Q: The target is the cellobiose PTS family porter IIA component from bacteria.

Target sequence: MKKEDLQLAAFEIILNSGNARTLVHEAFNAMRDKNNQLAKQKLQEANDELLKAHQAQTDLLQEYANGTEIEMEIIMVHAQDHLMTTMTLREVAIEMLTLYQKVNEKGISS

Starting binder sequence: SSESIAAIQSALAAFATQVDLDEAEALAREVEEEFKDDPEAQEIVRDVLAKVEELREQGLSDGEILKRVRQHILDLFKEALAQ

A: All structures and binding changes here are predictions from a computational model, not measurements.

Q: My colleague thinks the binder with R70S+F77K binds more poorly than the starting sequence. Is that true?

A: Yes, it is predicted to bind far more poorly. In the binder's helix 4, R70 lies against target L15, G18 and N19 and hydrogen-bonds to N19, T22 and the G18 backbone, while F77 covers target Q7, L8 and F11. With both replaced, no reliable binding arrangement emerges. Serine lacks arginine's reach and lysine lacks the aromatic ring, so either could be responsible.

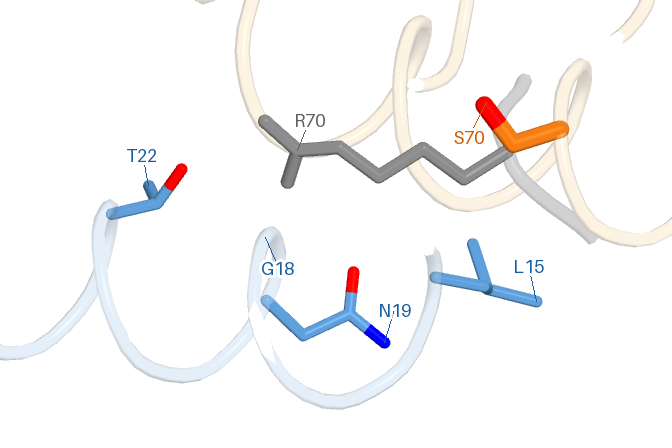
Binder R70S beside target L15, G18, N19 and T22, with the old side chain gray, the new one orange and target residues blue. Throughout, dashed lines are the polar contacts of just the one model drawn; only those that persist from model to model count as bonds in the text.

Q: Will A16Q let the binder engage the target more strongly?

A: No, less strongly, by prediction. A16, in the binder's helix 1, touches target I14, and its backbone hydrogen-bonds to target H82. Glutamine keeps the I14 contact but bonds to target H78 instead, and binder K67 gains a salt bridge to target E49. The longer side chain may fit poorly despite those new bonds.

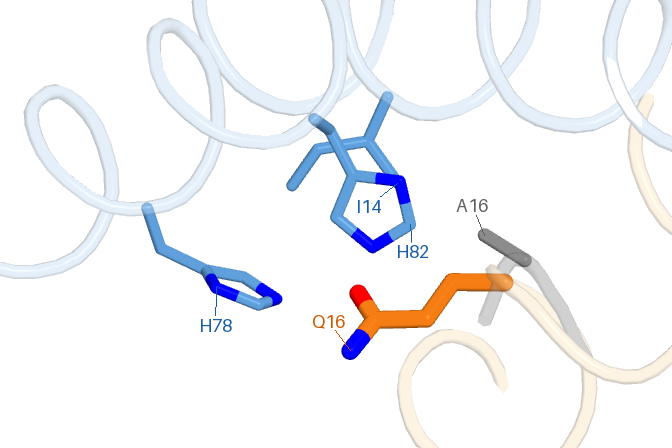
Binder A16Q with target I14, H78 and H82.

Q: After L12Y, how well does this binder bind?

A: Probably less well than before, the model says. L12 in helix 1 rests on target F11 and I14. Tyrosine keeps both, reaches target L15 and hydrogen-bonds to the F11 and L15 backbones, but binder A16 loses target I14. The ring may disturb the neighboring fit.

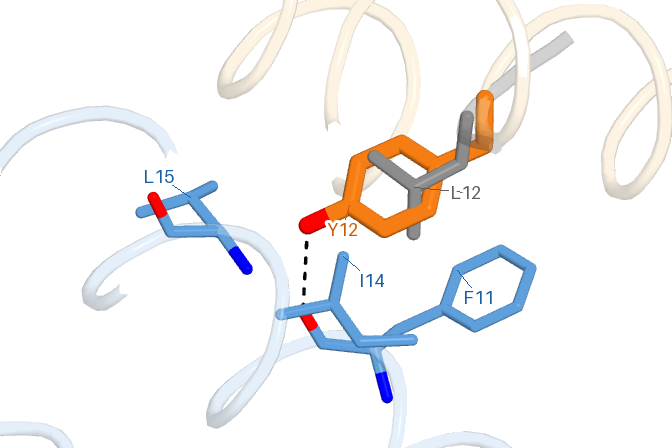
Binder L12Y with target F11, I14 and L15.

Q: Is Q71F+L74I likely to make the binder stickier toward the target?

A: No, it is expected to be less sticky. In helix 4, F71 leans on target L15, which glutamine only grazes. I74 retains leucine's contacts with target F11 and L15 but drops E12, and binder L12 loses target I14. Isoleucine's earlier branching might suit this surface less, though the two replacements cannot be separated.

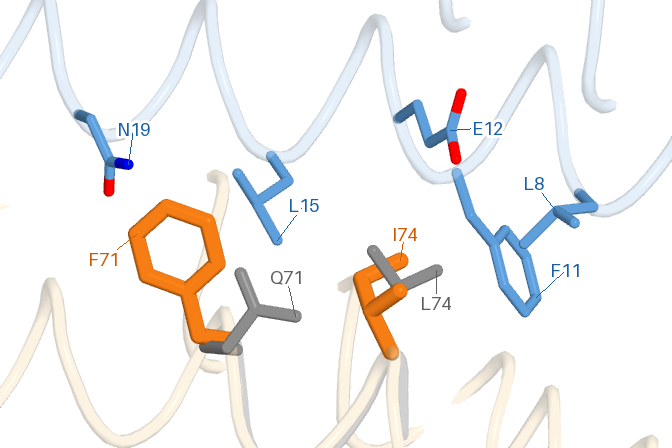
Binder Q71F+L74I with target L8, F11, E12, L15 and N19.

Q: What's the effect of L66F+F77P on binding?

A: Negative, as modelled. Both sit in helix 4. Position 66 only brushes the target, at T22 before and N19 and T22 after. Proline gives up F77's hold on target Q7, L8 and F11, and binder A16 loses target I14. Losing the ring and straining the helix are plausible causes, but L66F may contribute.

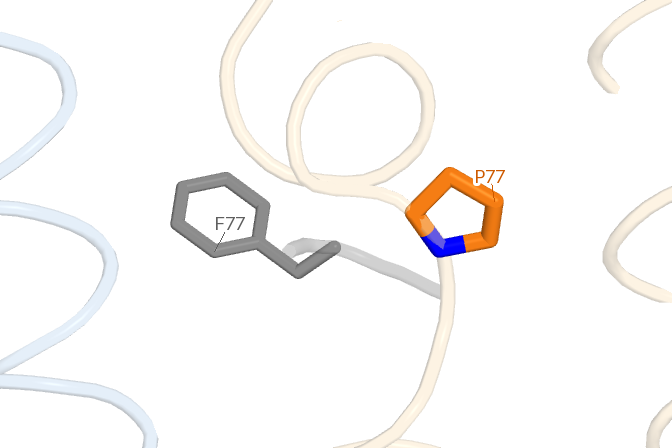
Binder F77P, with the old binder overlaid on the new pose and no target residue near enough to draw.

Q: Does L12P+K67R bind more poorly than the parent sequence, as my colleague thinks?

A: Yes, the prediction agrees. P12 keeps target F11 but trades I14 for L15. In helix 4, R67 still touches target N19 and adds a salt bridge to E26, while approaching the like charge of target K42. Binder T17, K78 and L81 gain contacts with target H82, E12 and L8, respectively. A proline in helix 1, or the charge repulsion, could outweigh those gains.

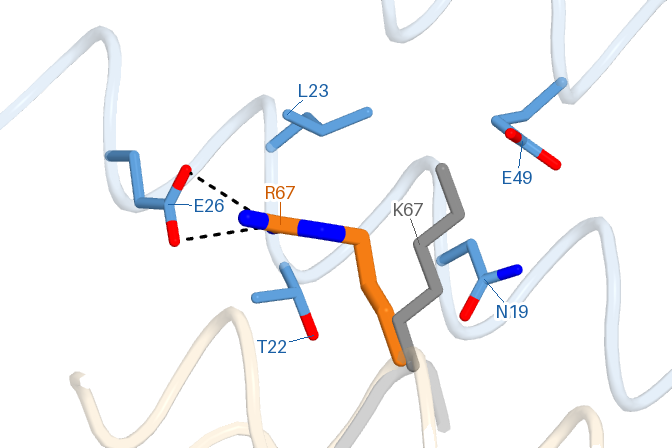
Binder K67R with target N19, T22, L23, E26 and E49.

Q: Will A16I+L81P give stronger engagement?

A: No, predicted binding is far weaker. In the parent sequence, A16 meets target I14 and H82, and L81, late in helix 4, meets target E4. This design cannot be placed on the target with confidence. Crowding at 16 and helix disruption at 81 are both possible.

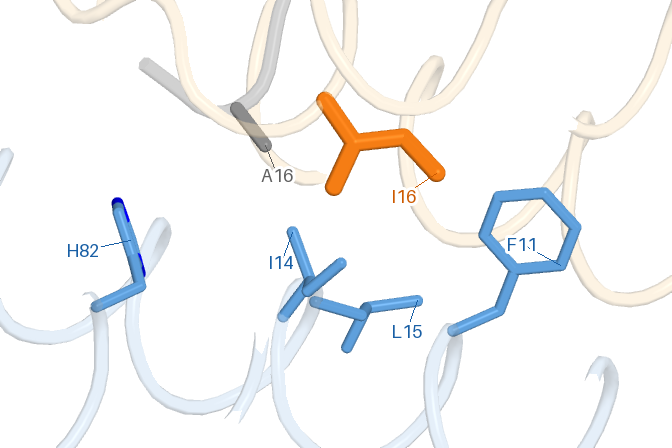
Binder A16I with target F11, I14, L15 and H82.

Q: How well does the binder bind with V19N?

A: About as well as before, by prediction, so the parent sequence stays. This loop valine lies against target R21 and H25. Asparagine keeps both and adds a hydrogen bond to H25, which may only repay the cost of taking a polar group out of water.

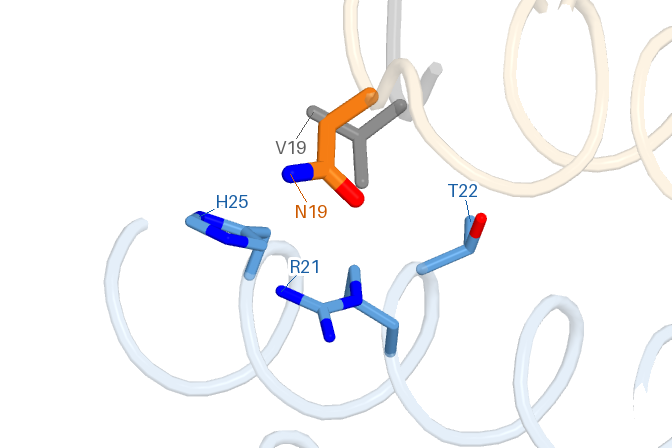
Binder V19N with target R21, T22 and H25.

Q: Is L12K+Q71F likely to make it stickier?

A: No, the model has it less sticky. K12 keeps target F11 but loses I14, and position 71 skims target N16 and N19 instead of L15. Binder A16 loses both its contacts, although T17, K67 and I73 pick up target H82, E49 and F11, respectively. A charge probably suits leucine's hydrophobic patch poorly, but L12K is not tested alone.

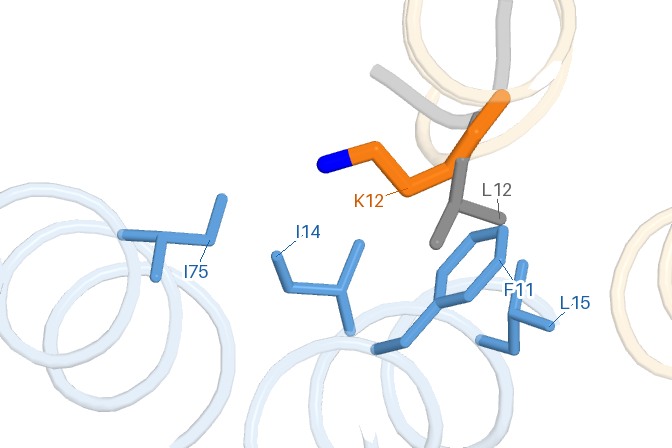
Binder L12K with target F11, I14, L15 and I75.

Q: What does A16Y do to binding?

A: Negative, and strongly so in the prediction. Alanine fits against target I14 and H82, whereas tyrosine yields no dependable model of the complex. Together with the glutamine and isoleucine designs, this suggests little room at binder position 16.

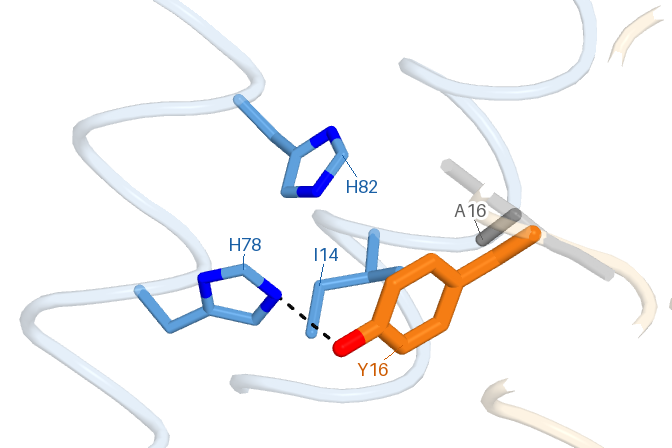
Binder A16Y with target I14, H78 and H82.

Q: My colleague expects H72Y to bind more poorly than the parent sequence. Is that so?

A: No, computed binding is comparable, and the replacement is not kept. Neither histidine nor tyrosine at this helix 4 position makes lasting contact with the target, which probably explains the indifference.

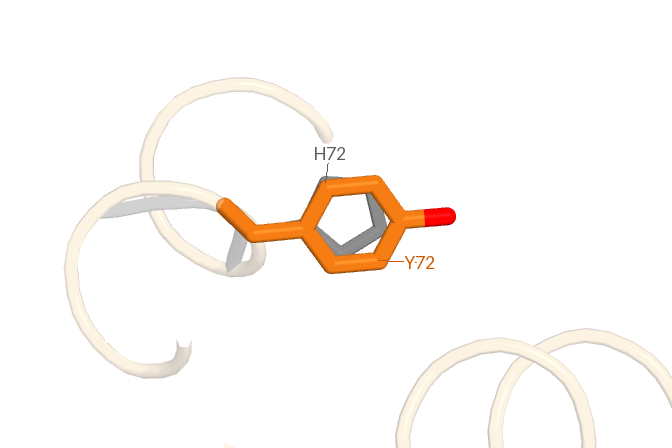
Binder H72Y, with no target residue near enough to draw.

Q: Will A13D+I73L let the binder engage more strongly?

A: Yes, more strongly, by prediction, and this becomes the parent sequence. Neither original residue touches the target consistently. Now D13 in helix 1 hydrogen-bonds to target H78 and H82 and rests against H78, while L73 in helix 4 reaches target F11. Binder A16 gives up its backbone bond to H82. A carboxylate is a good acceptor for histidine's hydrogen bonds, and leucine suits an aromatic face, so either or both may supply the gain.

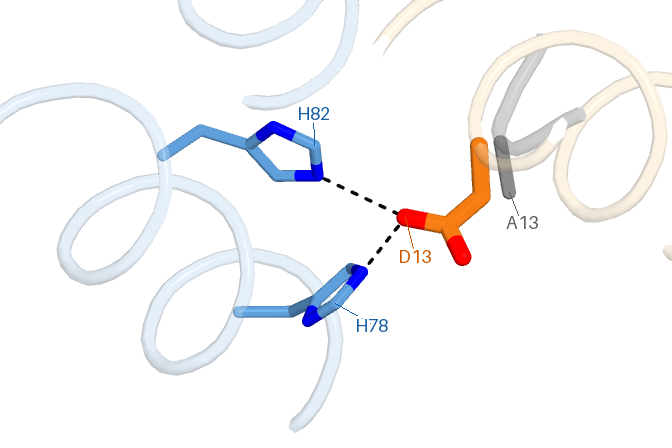
Binder A13D with target H78 and H82.

Q: After Q18A, how well does it bind?

A: Probably better than before, according to the model, and Q18A joins the parent sequence. This loop position has no stable target contact with either side chain. A salt bridge appears between binder K67 and target E49, but it also appears in designs that fare worse, so the contacts do not clearly explain the gain.

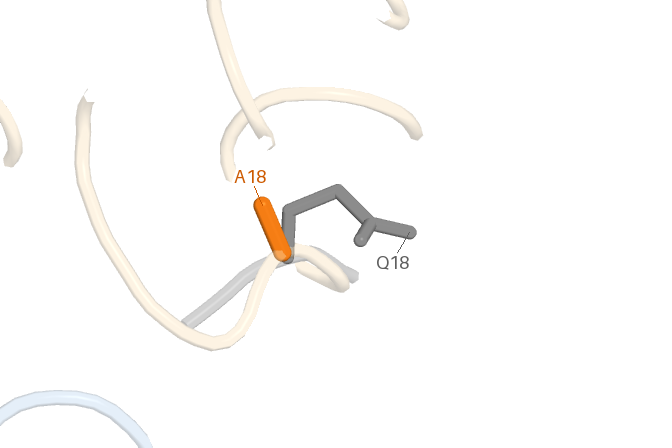
Binder Q18A, with no target residue within drawing range.

Q: Is I5V likely to make the binder stickier?

A: No, predicted binding is about unchanged, and I5 stays. Neither residue at this helix 1 position holds on to the target. Binder K67 loses its bridge to target E49 and binder L73 loses target F11, with no evident cost.

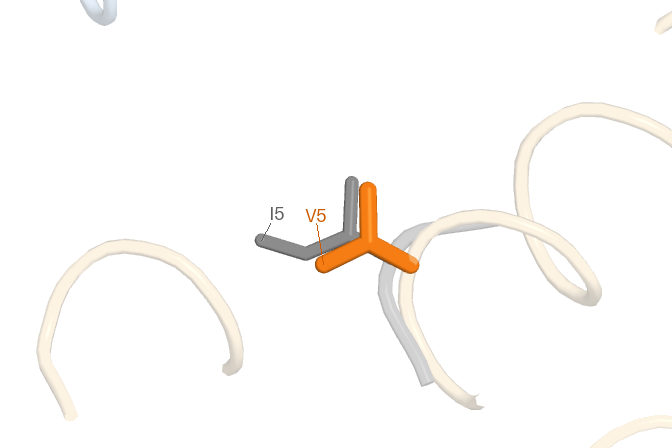
Binder I5V, with no target residue close enough to show.

Q: What's the effect of V19T?

A: Neutral, as computed, so valine stays. In the current parent sequence it touches target H25, and the similarly shaped threonine does too. As with asparagine, the loop seems to tolerate a small polar side chain.

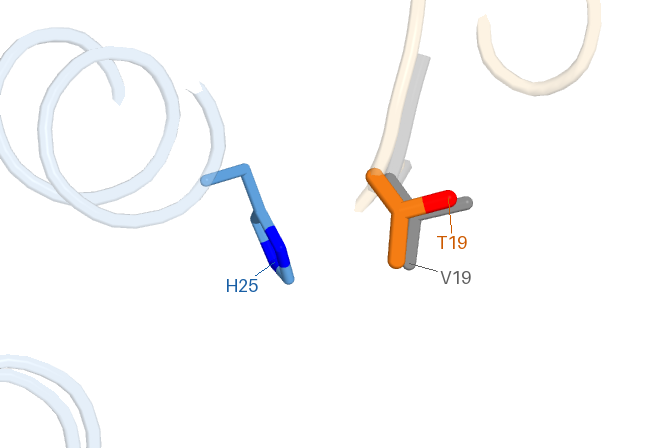
Binder V19T with target H25.

Q: Is my colleague right that R70T+Q71F binds more poorly than the parent sequence?

A: Yes, far more poorly, by prediction. No trustworthy pose emerges. Threonine is probably too short to reproduce R70's hydrogen bonds to target G18, N19 and T22, whereas Q71 has only a glancing contact with target L15 to lose. Both designs lacking R70 fall far behind, which points to the arginine, though each carries a second replacement.

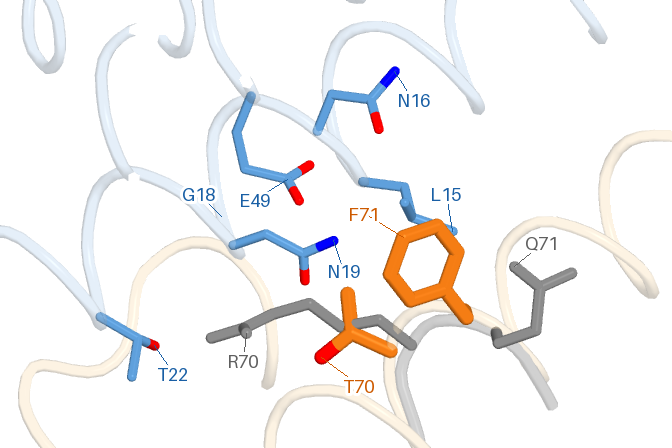
Binder R70T+Q71F overlaid on the earlier design's pose, with target L15, N16, G18, N19, T22 and E49.

Q: Will L12F let it engage the target more strongly?

A: No, much less strongly in the model. Phenylalanine keeps leucine's contacts with target F11 and I14 and adds L15, and binder T17 reaches target H82. However, binder L73 loses target F11 and binder K67 loses target E49. I5V loses the same pair harmlessly, so these contacts do not explain the size of the drop. As with tyrosine, a ring may be an awkward shape here.

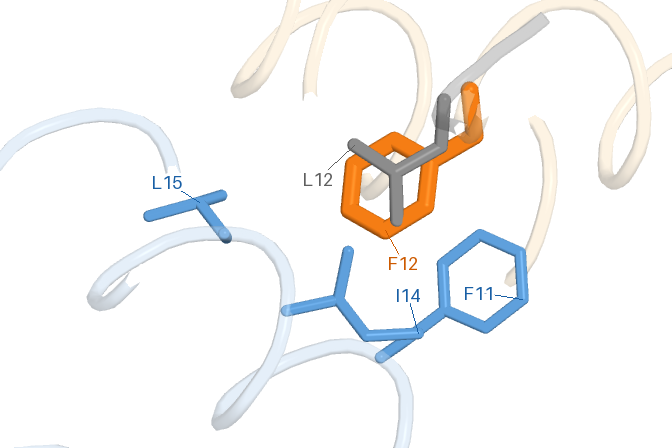
Binder L12F with target F11, I14 and L15.

Q: How well does it bind after A6R+S61P?

A: It is expected to bind better than before, and both replacements enter the parent sequence. Position 6 in helix 1 and position 61 in a loop make no persistent target contact before or after, so contacts offer no explanation. Proline might stiffen the loop, or arginine might favorably alter the surface charge, but neither is isolated.

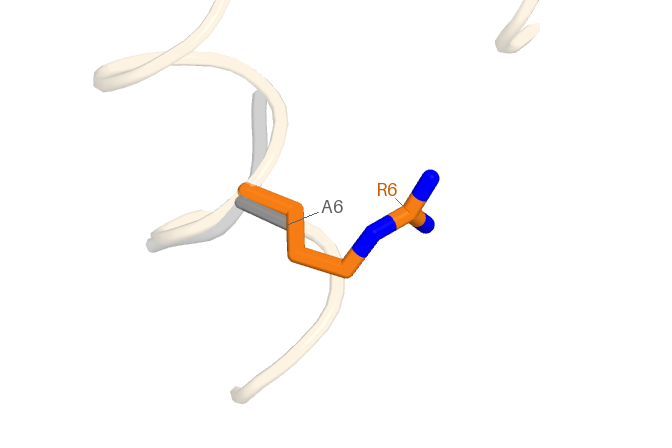
Binder A6R, with no target residue near enough to draw.

Q: Is K78W likely to make the binder stickier?

A: No, it is predicted to be less sticky, so lysine stays. Both side chains lie against target L8 from helix 4, and binder T17 gains target H82. No lost contact accounts for the decline; tryptophan's bulk or the missing positive charge may matter.

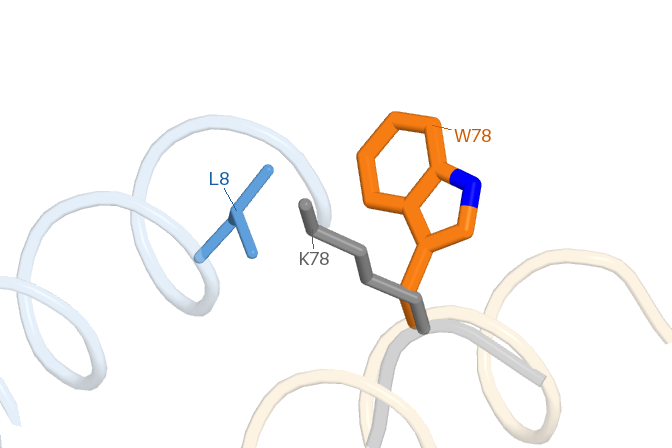
Binder K78W with target L8.

Q: Which design comes out best overall?

A: The one carrying A6R+A13D+Q18A+S61P+I73L. It is predicted to bind far better than the starting sequence, with a confidently modelled interface.

Its sequence: SSESIRAIQSALDAFATAVDLDEAEALAREVEEEFKDDPEAQEIVRDVLAKVEELREQGLPDGEILKRVRQHLLDLFKEALAQ

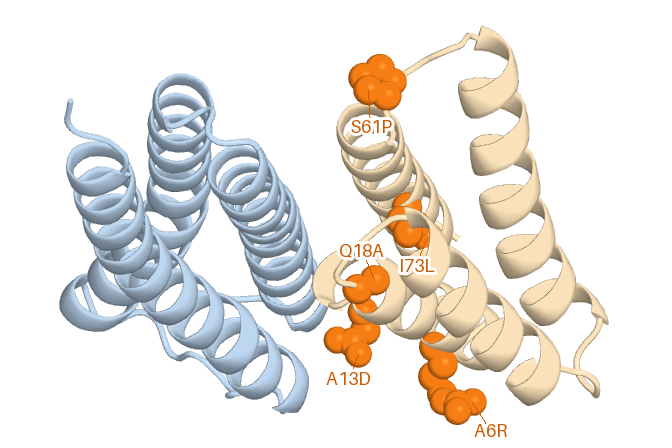
The whole final complex, with the target pale blue, the binder pale orange and side chains that differ from the start as orange spheres.

Q: What does this target want from a binder?

A: The predictions favor a hydrophobic cluster around target F11, supplied by binder I8 and L12 in helix 1 and L73, L74 and F77 in helix 4. These also cover target L8, I14 and L15, while binder K78 and L81 extend the interface along target L8 and E4. At binder position 12, leucine is preferred to either aromatic replacement, even though the rings touch more of the target.

Around that cluster, they favor well-placed polar groups: an arginine at binder position 70 to hydrogen-bond with target G18, N19 and T22, and an aspartate at 13 for target H78 and H82, whose benefit is seen only together with L73. Binder K67 pairs with target E49, though that bridge seems dispensable. Binder position 19, beside target H25, accepts valine, threonine or asparagine. Away from the contacts, the predictions also favor alanine at binder position 18 and the pair R6 and P61.

They argue against enlarging binder A16, putting an aromatic ring at 12 or placing tryptophan at 78. Less directly, since the evidence comes from paired replacements, they also disfavor shortening R70, replacing L74 or F77, putting lysine at 12 or phenylalanine at 71, and introducing proline into either contacting helix.